# Designing a minibinder against PTS lactose/cellobiose transporter subunit IIA

The target was PTS lactose/cellobiose transporter subunit IIA from Clostridium.

Target sequence: MNEELIVMDIIVSAGEAKGYLYEALSKAKEGKFEEVDALFEKAEEALGRAHDIQTSLITREANGEKLNVSILFVHSQDHLMTCMSEKNLIREIIEMRRERQA

Starting binder sequence: SDEMVNLVADPRDRKAGREFLRRVAKSSPDELESLIEELIEVRAEFEADPDDPEAVVFADFLTDVIAGLRLIIRRKRSQ

This is the structural model for those sequences.
């Protein structure tokens, strides 16, 4: 059981999601709104994977496993939470830009 | 290696990210230290464009990857 690799998997998955979100914002700035929905779907899939990893750790703890909670693990959770918040805000920013283009 | 850098320099590829983690698990501490040195250089390239939100996101991501690699190296050397 390699907790460092599990934390790294959360970091990579959250990074994937945030990359798609900022790509969608870039496309909206260029007026390419037709690509935005697909990018958000990819971001949501990556966030789902990070959440599933977190849920698996919670299940292991509930089953009596003592997990080592590192500072990097806490940091990975911050990224997951901020990525979810950024998703909601970026969506609103894109919709505001879309309304102005109409 | 150059291949490992390419797997993680842009996080928007699920297959690349999964392959990166697989290779990290099998890599020696010395190989991972060489990887960290390469990633620091790639991060510096993104940091040179602080007004580009995507570059900022990629630089922050690589900072986390580097930190994680250092913890993995410590674990491997203690085995």
């Amino acid at each position: 059981m390699n907790e460092e690799l599990i934390v790294m998997d959360i970091i990579v998955s959250a990074g994937e999601a945030k990359g798609y979100l900022y790509e969608a914002l870039s496309k909206a700035k260029e007026g390419k709104f037709e690509e935005v929905d697909a990018l958000f779907e990819k971001a949501e899939e990556a966030l789902g994977r990070a959440h599933d990893i977190q849920t698996s750790l919670i299940t292991r703890e509930a089953n009596g496993e003592k997990l080592n909670v590192s500072i990097l693990f806490v940091h990975s959770q911050d990224h997951l939470m901020t990525c979810m918040s950024e998703k909601n805000l970026i969506r609103e920013i894109i919709e505001m830009r879309r309304e102005r283009q109409a | 290696s150059d291949e490992m850098v390419n797997l993680v320099a842009d996080p928007r590829d699920r297959k690349a990210g999964r392959e990166f983690l697989r290779r990290v698990a099998k890599s020696s501490p010395d190989e991972l230290e060489s990887l960290i040195e390469e990633l620091i250089e790639v991060r510096a390239e993104f940091e040179a464009d602080p007004d580009d939100p995507e570059a900022v996101v990629f630089a922050d991501f690589l900072t986390d990857v580097i930190a994680g690699l250092r913890l993995i190296i410590r674990r491997k050397r203690s085995q």

All structures and binding effects described here were predicted by computation, and none was measured.

## 1. P11N + L69M + R75K

P11N + L69M + R75K left predicted binding about the same, so the starting design remained the incumbent, the best design so far. In a binder loop, Pro11 had rested against target Gly15, and Asn11 hydrogen-bonded to that residue's backbone instead. In binder helix 4, Met69 only grazed target Met8, which Leu69 had packed against. Lys75 lay against target Met1 and Glu4 but lacked the arginine's salt bridge to Glu4. Gains and losses may have cancelled out.

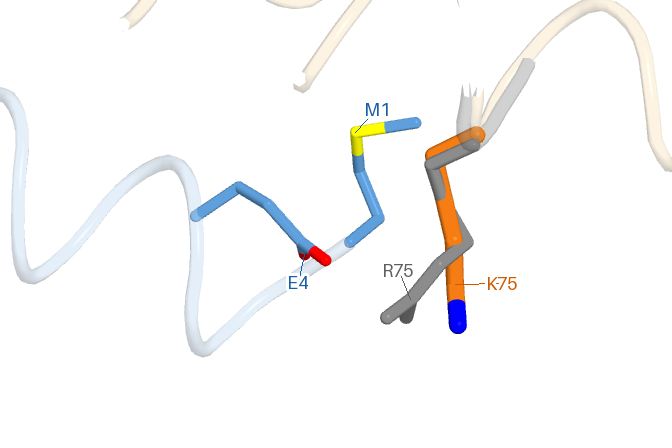
R75K beside target Met1 and Glu4, with the old side chain in gray, the new one in orange and target residues in blue. Throughout, dashed lines are the polar contacts of just the one model drawn; the text goes by what most predictions agree on, which may be fewer bonds.

## 2. L21H + V65Q + R75K

L21H + V65Q + R75K underperformed the incumbent badly in silico. The model could not place this binder reliably, so its contacts were unknown. Leu21 in binder helix 2 and Val65 in helix 4 had both leaned on target Met8, with Leu21 also touching Asp9. Putting polar side chains around that hydrophobic methionine was a plausible cause, although no single swap could be blamed.

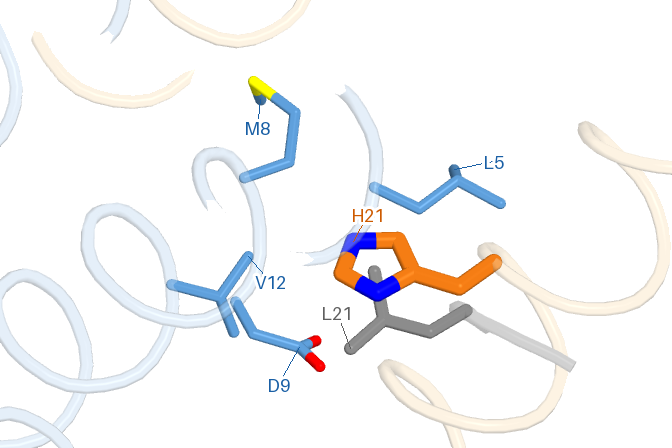
L21H with target Leu5, Met8, Asp9 and Val12.

## 3. E37A + F58D + F61H

E37A + F58D + F61H was predicted to weaken binding. Binder position 37, in helix 3, had no lasting contact with the target as either residue. In helix 4, Asp58 gave up the light touch that Phe58 had on target Gly15's neighbour along the helix face, Gly19. His61 still covered target Ile11, Val12 and Gly15, but a more polar ring probably suited this nonpolar patch less than phenylalanine did. The binder's Pro11 and Arg12 also lost some packing. The swaps' separate effects were unresolved.

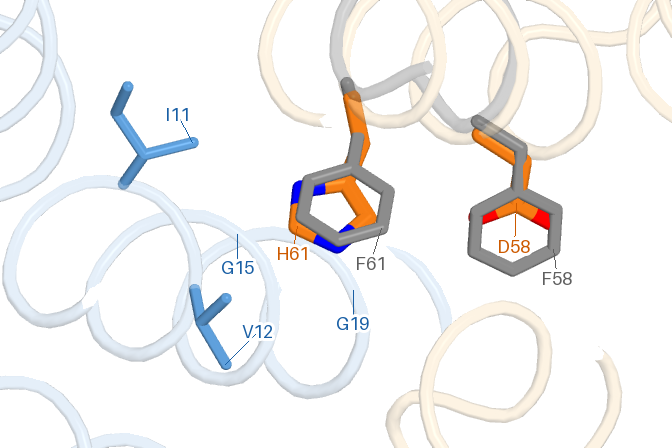
F61H and F58D with target Ile11, Val12, Gly15 and Gly19.

## 4. E54K

E54K made no clear difference to predicted binding and was not kept. Glu54, in binder helix 4, had lain against target Tyr22. Lys54 kept that contact and added a hydrogen bond to target Ser26 and a salt bridge to Glu23. However, the binder's Arg12 lost its own bridge to Glu23, so the lysine may simply have taken over an existing partner.

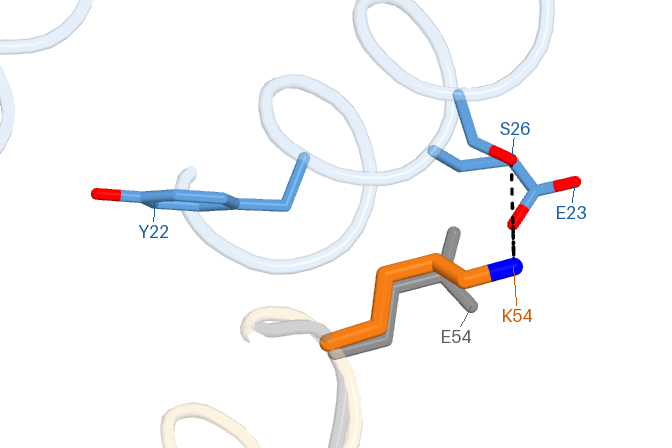
E54K with target Tyr22, Glu23 and Ser26.

## 5. L69F

L69F made the design less likely to bind, by the model. Both leucine and phenylalanine at this helix 4 position sat against target Met8. Elsewhere, binder Phe20 gained contact with target Val12, while binder Pro11 left target Gly15. The rigid ring may have fitted less comfortably than a leucine or methionine, but the contacts did not clearly explain the loss.

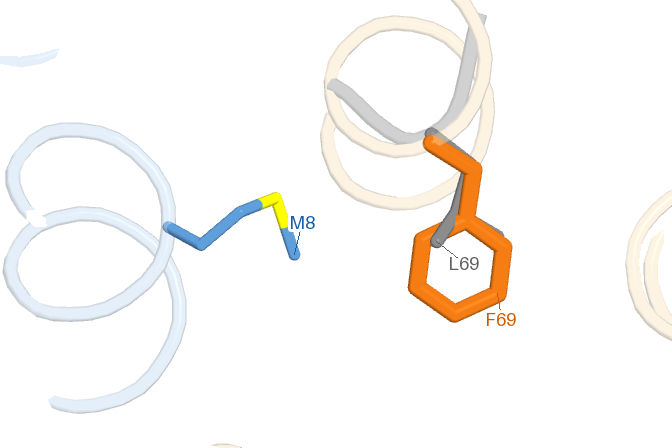
L69F next to target Met8.

## 6. L21H + P53W + L69M

L21H + P53W + L69M brought a large predicted loss, with no trustworthy model of the complex. In the incumbent, binder Leu21 and Leu69 had contacted target Met8, and Pro53 in helix 4 had met target Tyr22. L69M had been tolerated in the combination of step 1, whereas L21H had also been part of the large loss in step 2. That cast suspicion on the histidine without clearing the bulky tryptophan.

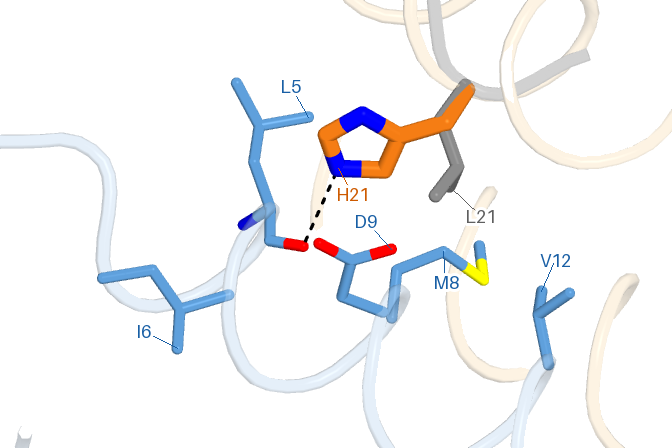
L21H with target Leu5, Ile6, Met8, Asp9 and Val12.

## 7. E54Y + V57F + F61E

E54Y + V57F + F61E underperformed in silico. All three swaps lay in binder helix 4. Tyr54 stayed on target Tyr22 and hydrogen-bonded to Lys29, while Phe57 kept Tyr22 but lost the valine's contact with target Lys18. Glu61 touched only target Gly15, no longer covering Ile11 and Val12. As in step 3, a polar residue at binder position 61 accompanied a loss. Binder Arg12 also let go of target Tyr20 and Glu23, so several causes were possible.

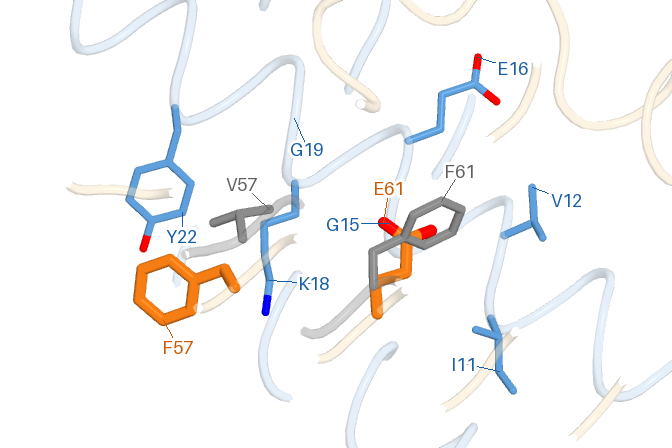
F61E and V57F with target Ile11, Val12, Gly15, Glu16, Lys18, Gly19 and Tyr22.

## 8. L21K

L21K was predicted to weaken binding. Binder Leu21 had spanned target Met8 and Asp9, whereas Lys21 formed a salt bridge with Asp9 and left Met8. Since this swap came alone, it suggested that hydrophobic packing here was worth more than an exposed charge pair, which has to compete with water. That reading also fitted both designs carrying L21H.

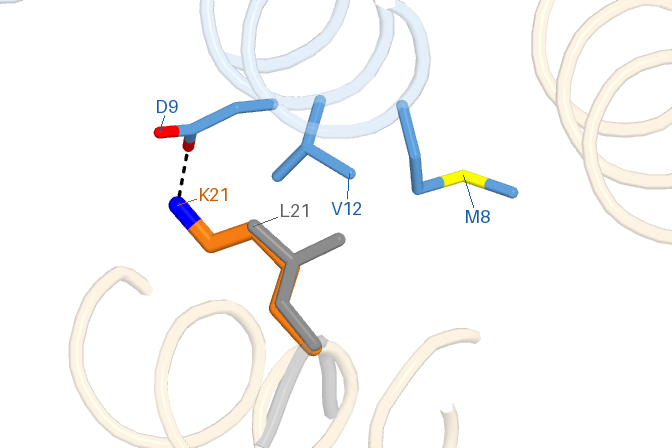
L21K with target Met8, Asp9 and Val12.

## 9. R14E

R14E produced a large predicted gain and became the incumbent. Arg14, in binder helix 2, had pressed against target Arg49, bringing positive charges together. Glu14 kept the packing and formed a salt bridge with Arg49, while its backbone hydrogen-bonded to target Glu16. The likely explanation was that a single swap both removed a repulsion and added an attraction.

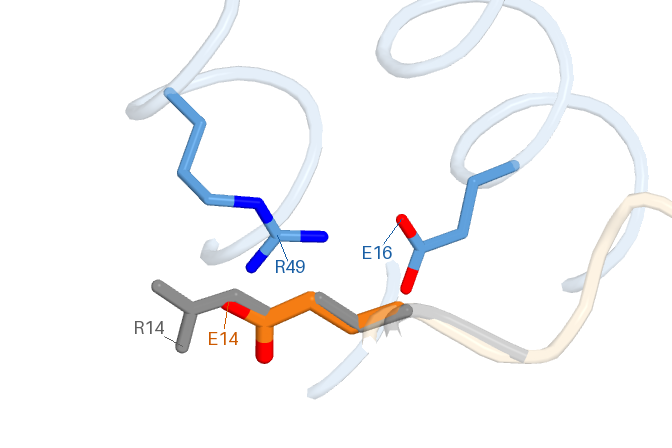
R14E with target Glu16 and Arg49.

## 10. R12N

R12N made the new incumbent far less likely to bind, by the model. From its loop, binder Arg12 had lain along target Gly19 and Tyr20, hydrogen-bonded to Tyr20 through its backbone and formed a salt bridge with Glu23. Asn12 merely brushed target Tyr20 and Lys42, and binder Pro11 and Glu14 lost contacts too. The arginine's reach and charge appeared to anchor this stretch of the binder.

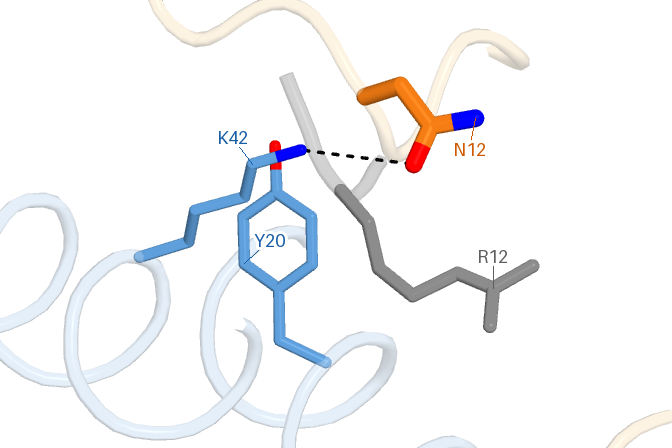
R12N with target Tyr20 and Lys42, the old binder overlaid on the new pose.

## 11. D13N + V24Y + R75N

D13N + V24Y + R75N was predicted to weaken binding sharply, and no reliable placement of the binder emerged. In the incumbent, the binder's loop residue Asp13 had only skimmed target Glu16 and Tyr20, Val24 in helix 2 had grazed target Leu5, and Arg75 had rested on target Glu4. A large tyrosine at position 24 might have crowded the binder's core or the interface, but there were no contacts to check this against.

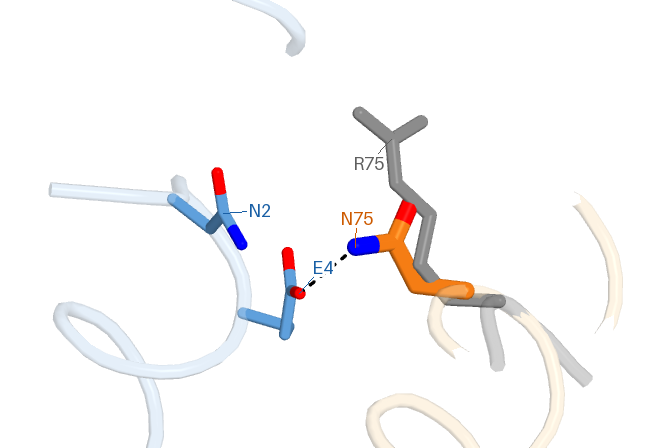
R75N with target Asn2 and Glu4.

## 12. E54Q

E54Q performed on a par with the incumbent in silico and was not kept. Binder Gln54 stayed against target Tyr22 and added a hydrogen bond to the backbone of target Gly19. Glutamate, lysine and glutamine had now fared alike here, suggesting that charge mattered little at this position.

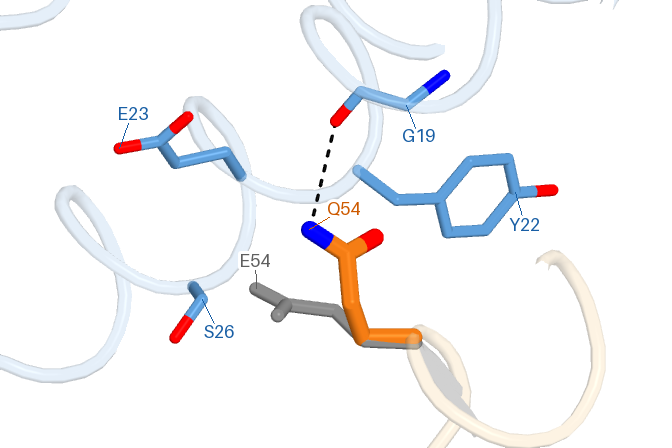
E54Q with target Gly19, Tyr22, Glu23 and Ser26.

## 13. G17N + L71Q + R75A

G17N + L71Q + R75A outperformed the incumbent in silico and replaced it, carrying R14E along. In binder helix 2, Gly17 had hardly reached target Val12, whereas Asn17 packed against it and hydrogen-bonded to target Glu16. In helix 4, Gln71 kept the leucine's contact with target Leu72, and the small Ala75 met target Met1 as well as Glu4.

Elsewhere, binder Arg18 formed a salt bridge with target Asp9, binder Val65 settled against target Met8, and binder Lys76 reached target Met1. The backbone hydrogen bond from binder Glu14 to target Glu16 was lost. Filling the space beside the glycine and trimming position 75 could both have helped, but no swap was tested alone.

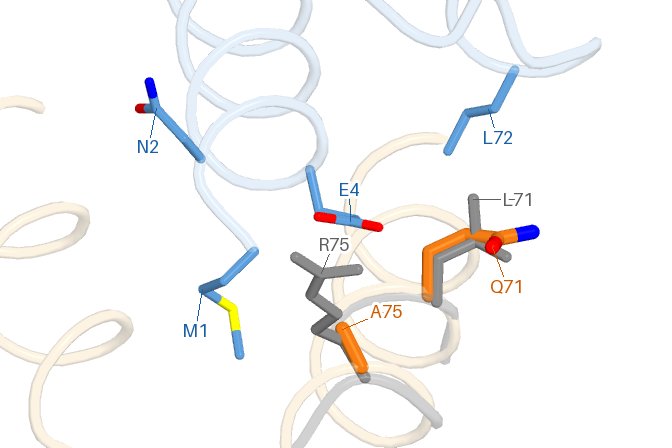
R75A and L71Q with target Met1, Asn2, Glu4 and Leu72.

## 14. V8I + D13N + E54Q

V8I + D13N + E54Q gave neither a predicted gain nor a loss, and the incumbent stayed. Ile8, in binder helix 1, reached target Val12, where the valine had made no consistent contact. Binder Asn13 remained at the fringe of target Glu16 and Tyr20, and Gln54 again hydrogen-bonded to the backbone of target Gly19. The added contacts brought no evident benefit.

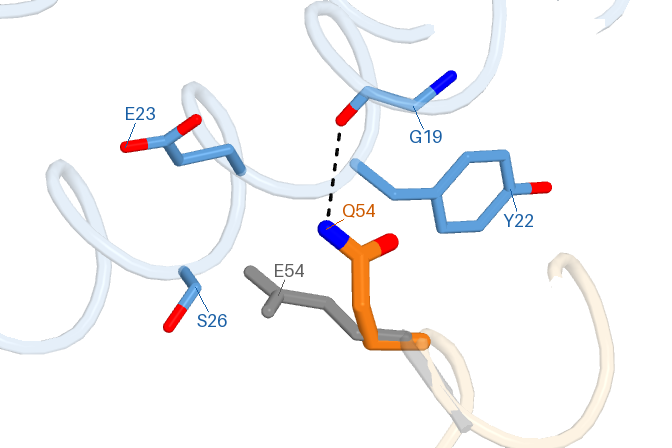
E54Q with target Gly19, Tyr22, Glu23 and Ser26.

## 15. I36V

I36V left the design about as likely to bind, by the model, and was set aside. Neither side chain at this position in binder helix 3 engaged the target, and the binder apparently tolerated losing a methyl group there.

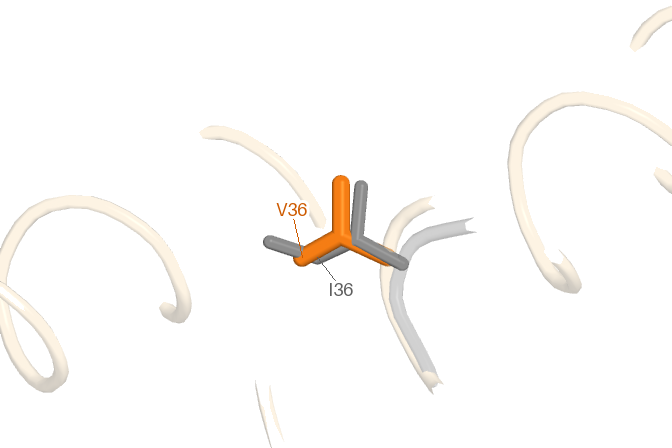
I36V, with no target residue near enough to draw.

## 16. D13N

D13N had no appreciable effect on predicted binding and was not adopted. Like the aspartate, binder Asn13 only skimmed target Glu16 and Tyr20, although the backbone hydrogen bond from binder Glu14 to Glu16 returned. This suggested that the large loss in step 11, on an earlier incumbent, had owed more to V24Y, R75N or the combination.

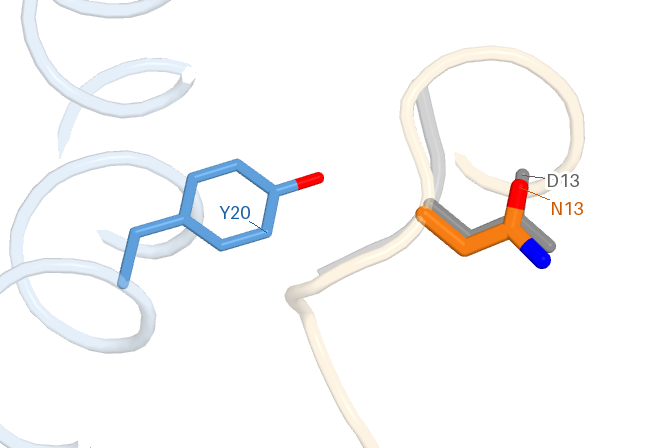
D13N beside target Tyr20.

## 17. A9E

A9E matched the incumbent in silico without displacing it. This binder loop position made no persistent contact with the target before or after the swap, so the new charge probably had nothing there to attract or repel.

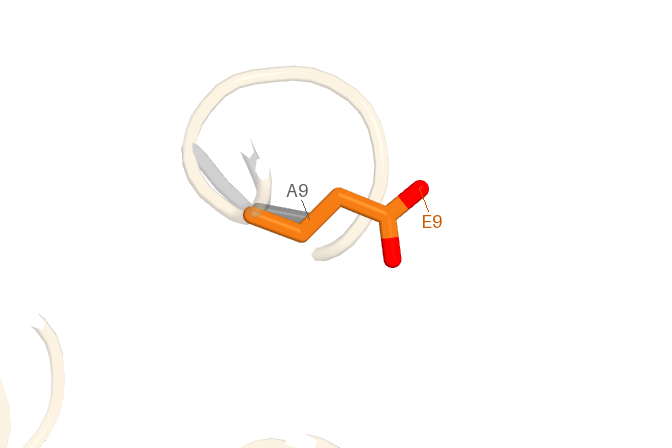
A9E, with no target residue near enough to draw.

## 18. R12Q

R12Q resulted in a predicted loss. Binder Gln12 kept the backbone hydrogen bond to target Tyr20 and lay against Glu16, but it lost the arginine's packing along Gly19 and Tyr20 and its salt bridge to Glu23. Binder Pro11 also left target Gly15, and binder Arg18 parted from target Asp9. As in step 10, a shorter, neutral amide seemed unable to stand in for arginine.

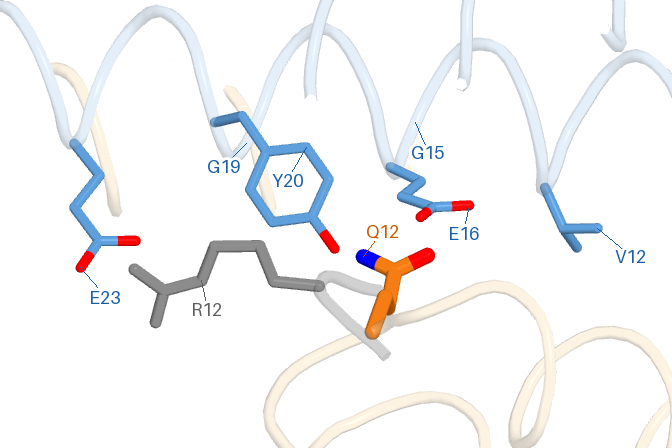
R12Q with target Val12, Gly15, Glu16, Gly19, Tyr20 and Glu23.

## 19. V65G

V65G underperformed the incumbent in silico. Val65, in binder helix 4, had packed against target Met8, while Gly65 was only in marginal contact with Met8 and Ile11. Removing the side chain probably left a hydrophobic gap, and glycine may also have loosened the helix.

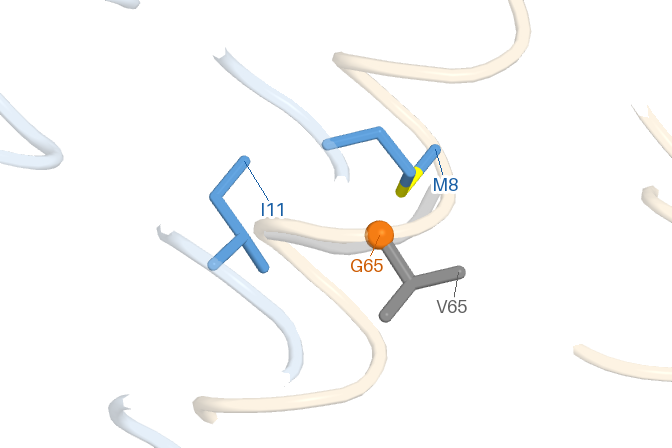
V65G with target Met8 and Ile11.

## The final design

The best design overall came from step 13 and carried R14E + G17N + L71Q + R75A. It far outperformed the starting design in silico, and its interface was modelled with confidence.

Final binder sequence: SDEMVNLVADPRDEKANREFLRRVAKSSPDELESLIEELIEVRAEFEADPDDPEAVVFADFLTDVIAGLRQIIRAKRSQ

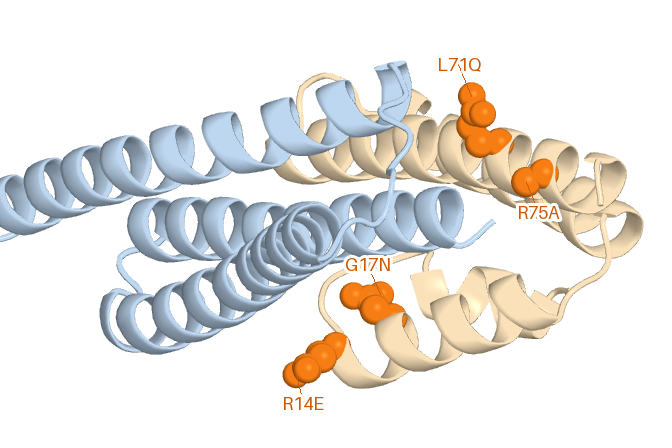
The whole final complex, with the target in pale blue, the binder in pale orange and the side chains that differ from the start as orange spheres.

## What the target wanted from a binder

The predictions favored hydrophobic cover for target Met8, Ile11, Val12 and Gly15. Binder Leu21, Val65 and Leu69 surrounded Met8, and Phe61 lay across the other three. Lysine at 21, glycine at 65 and phenylalanine at 69 each caused a predicted loss alone. Polar residues at 21, 61 and 65 also appeared in combinations that underperformed.

Beside this patch, the model favored complementary charges: glutamate at binder position 14 facing target Arg49, and arginine at 12 reaching along target Tyr20 to Glu23. A positive charge at 14 and a neutral amide at 12 were the choices to avoid. Asn17, Gln71 and Ala75 in the binder were favored as a set, with their individual contributions unknown.

Binder positions 9, 13, 36 and 54 tolerated the single swaps tried but offered no predicted gain. A new hydrogen bond or salt bridge was not enough in itself, especially when it displaced hydrophobic packing or an existing charge pair.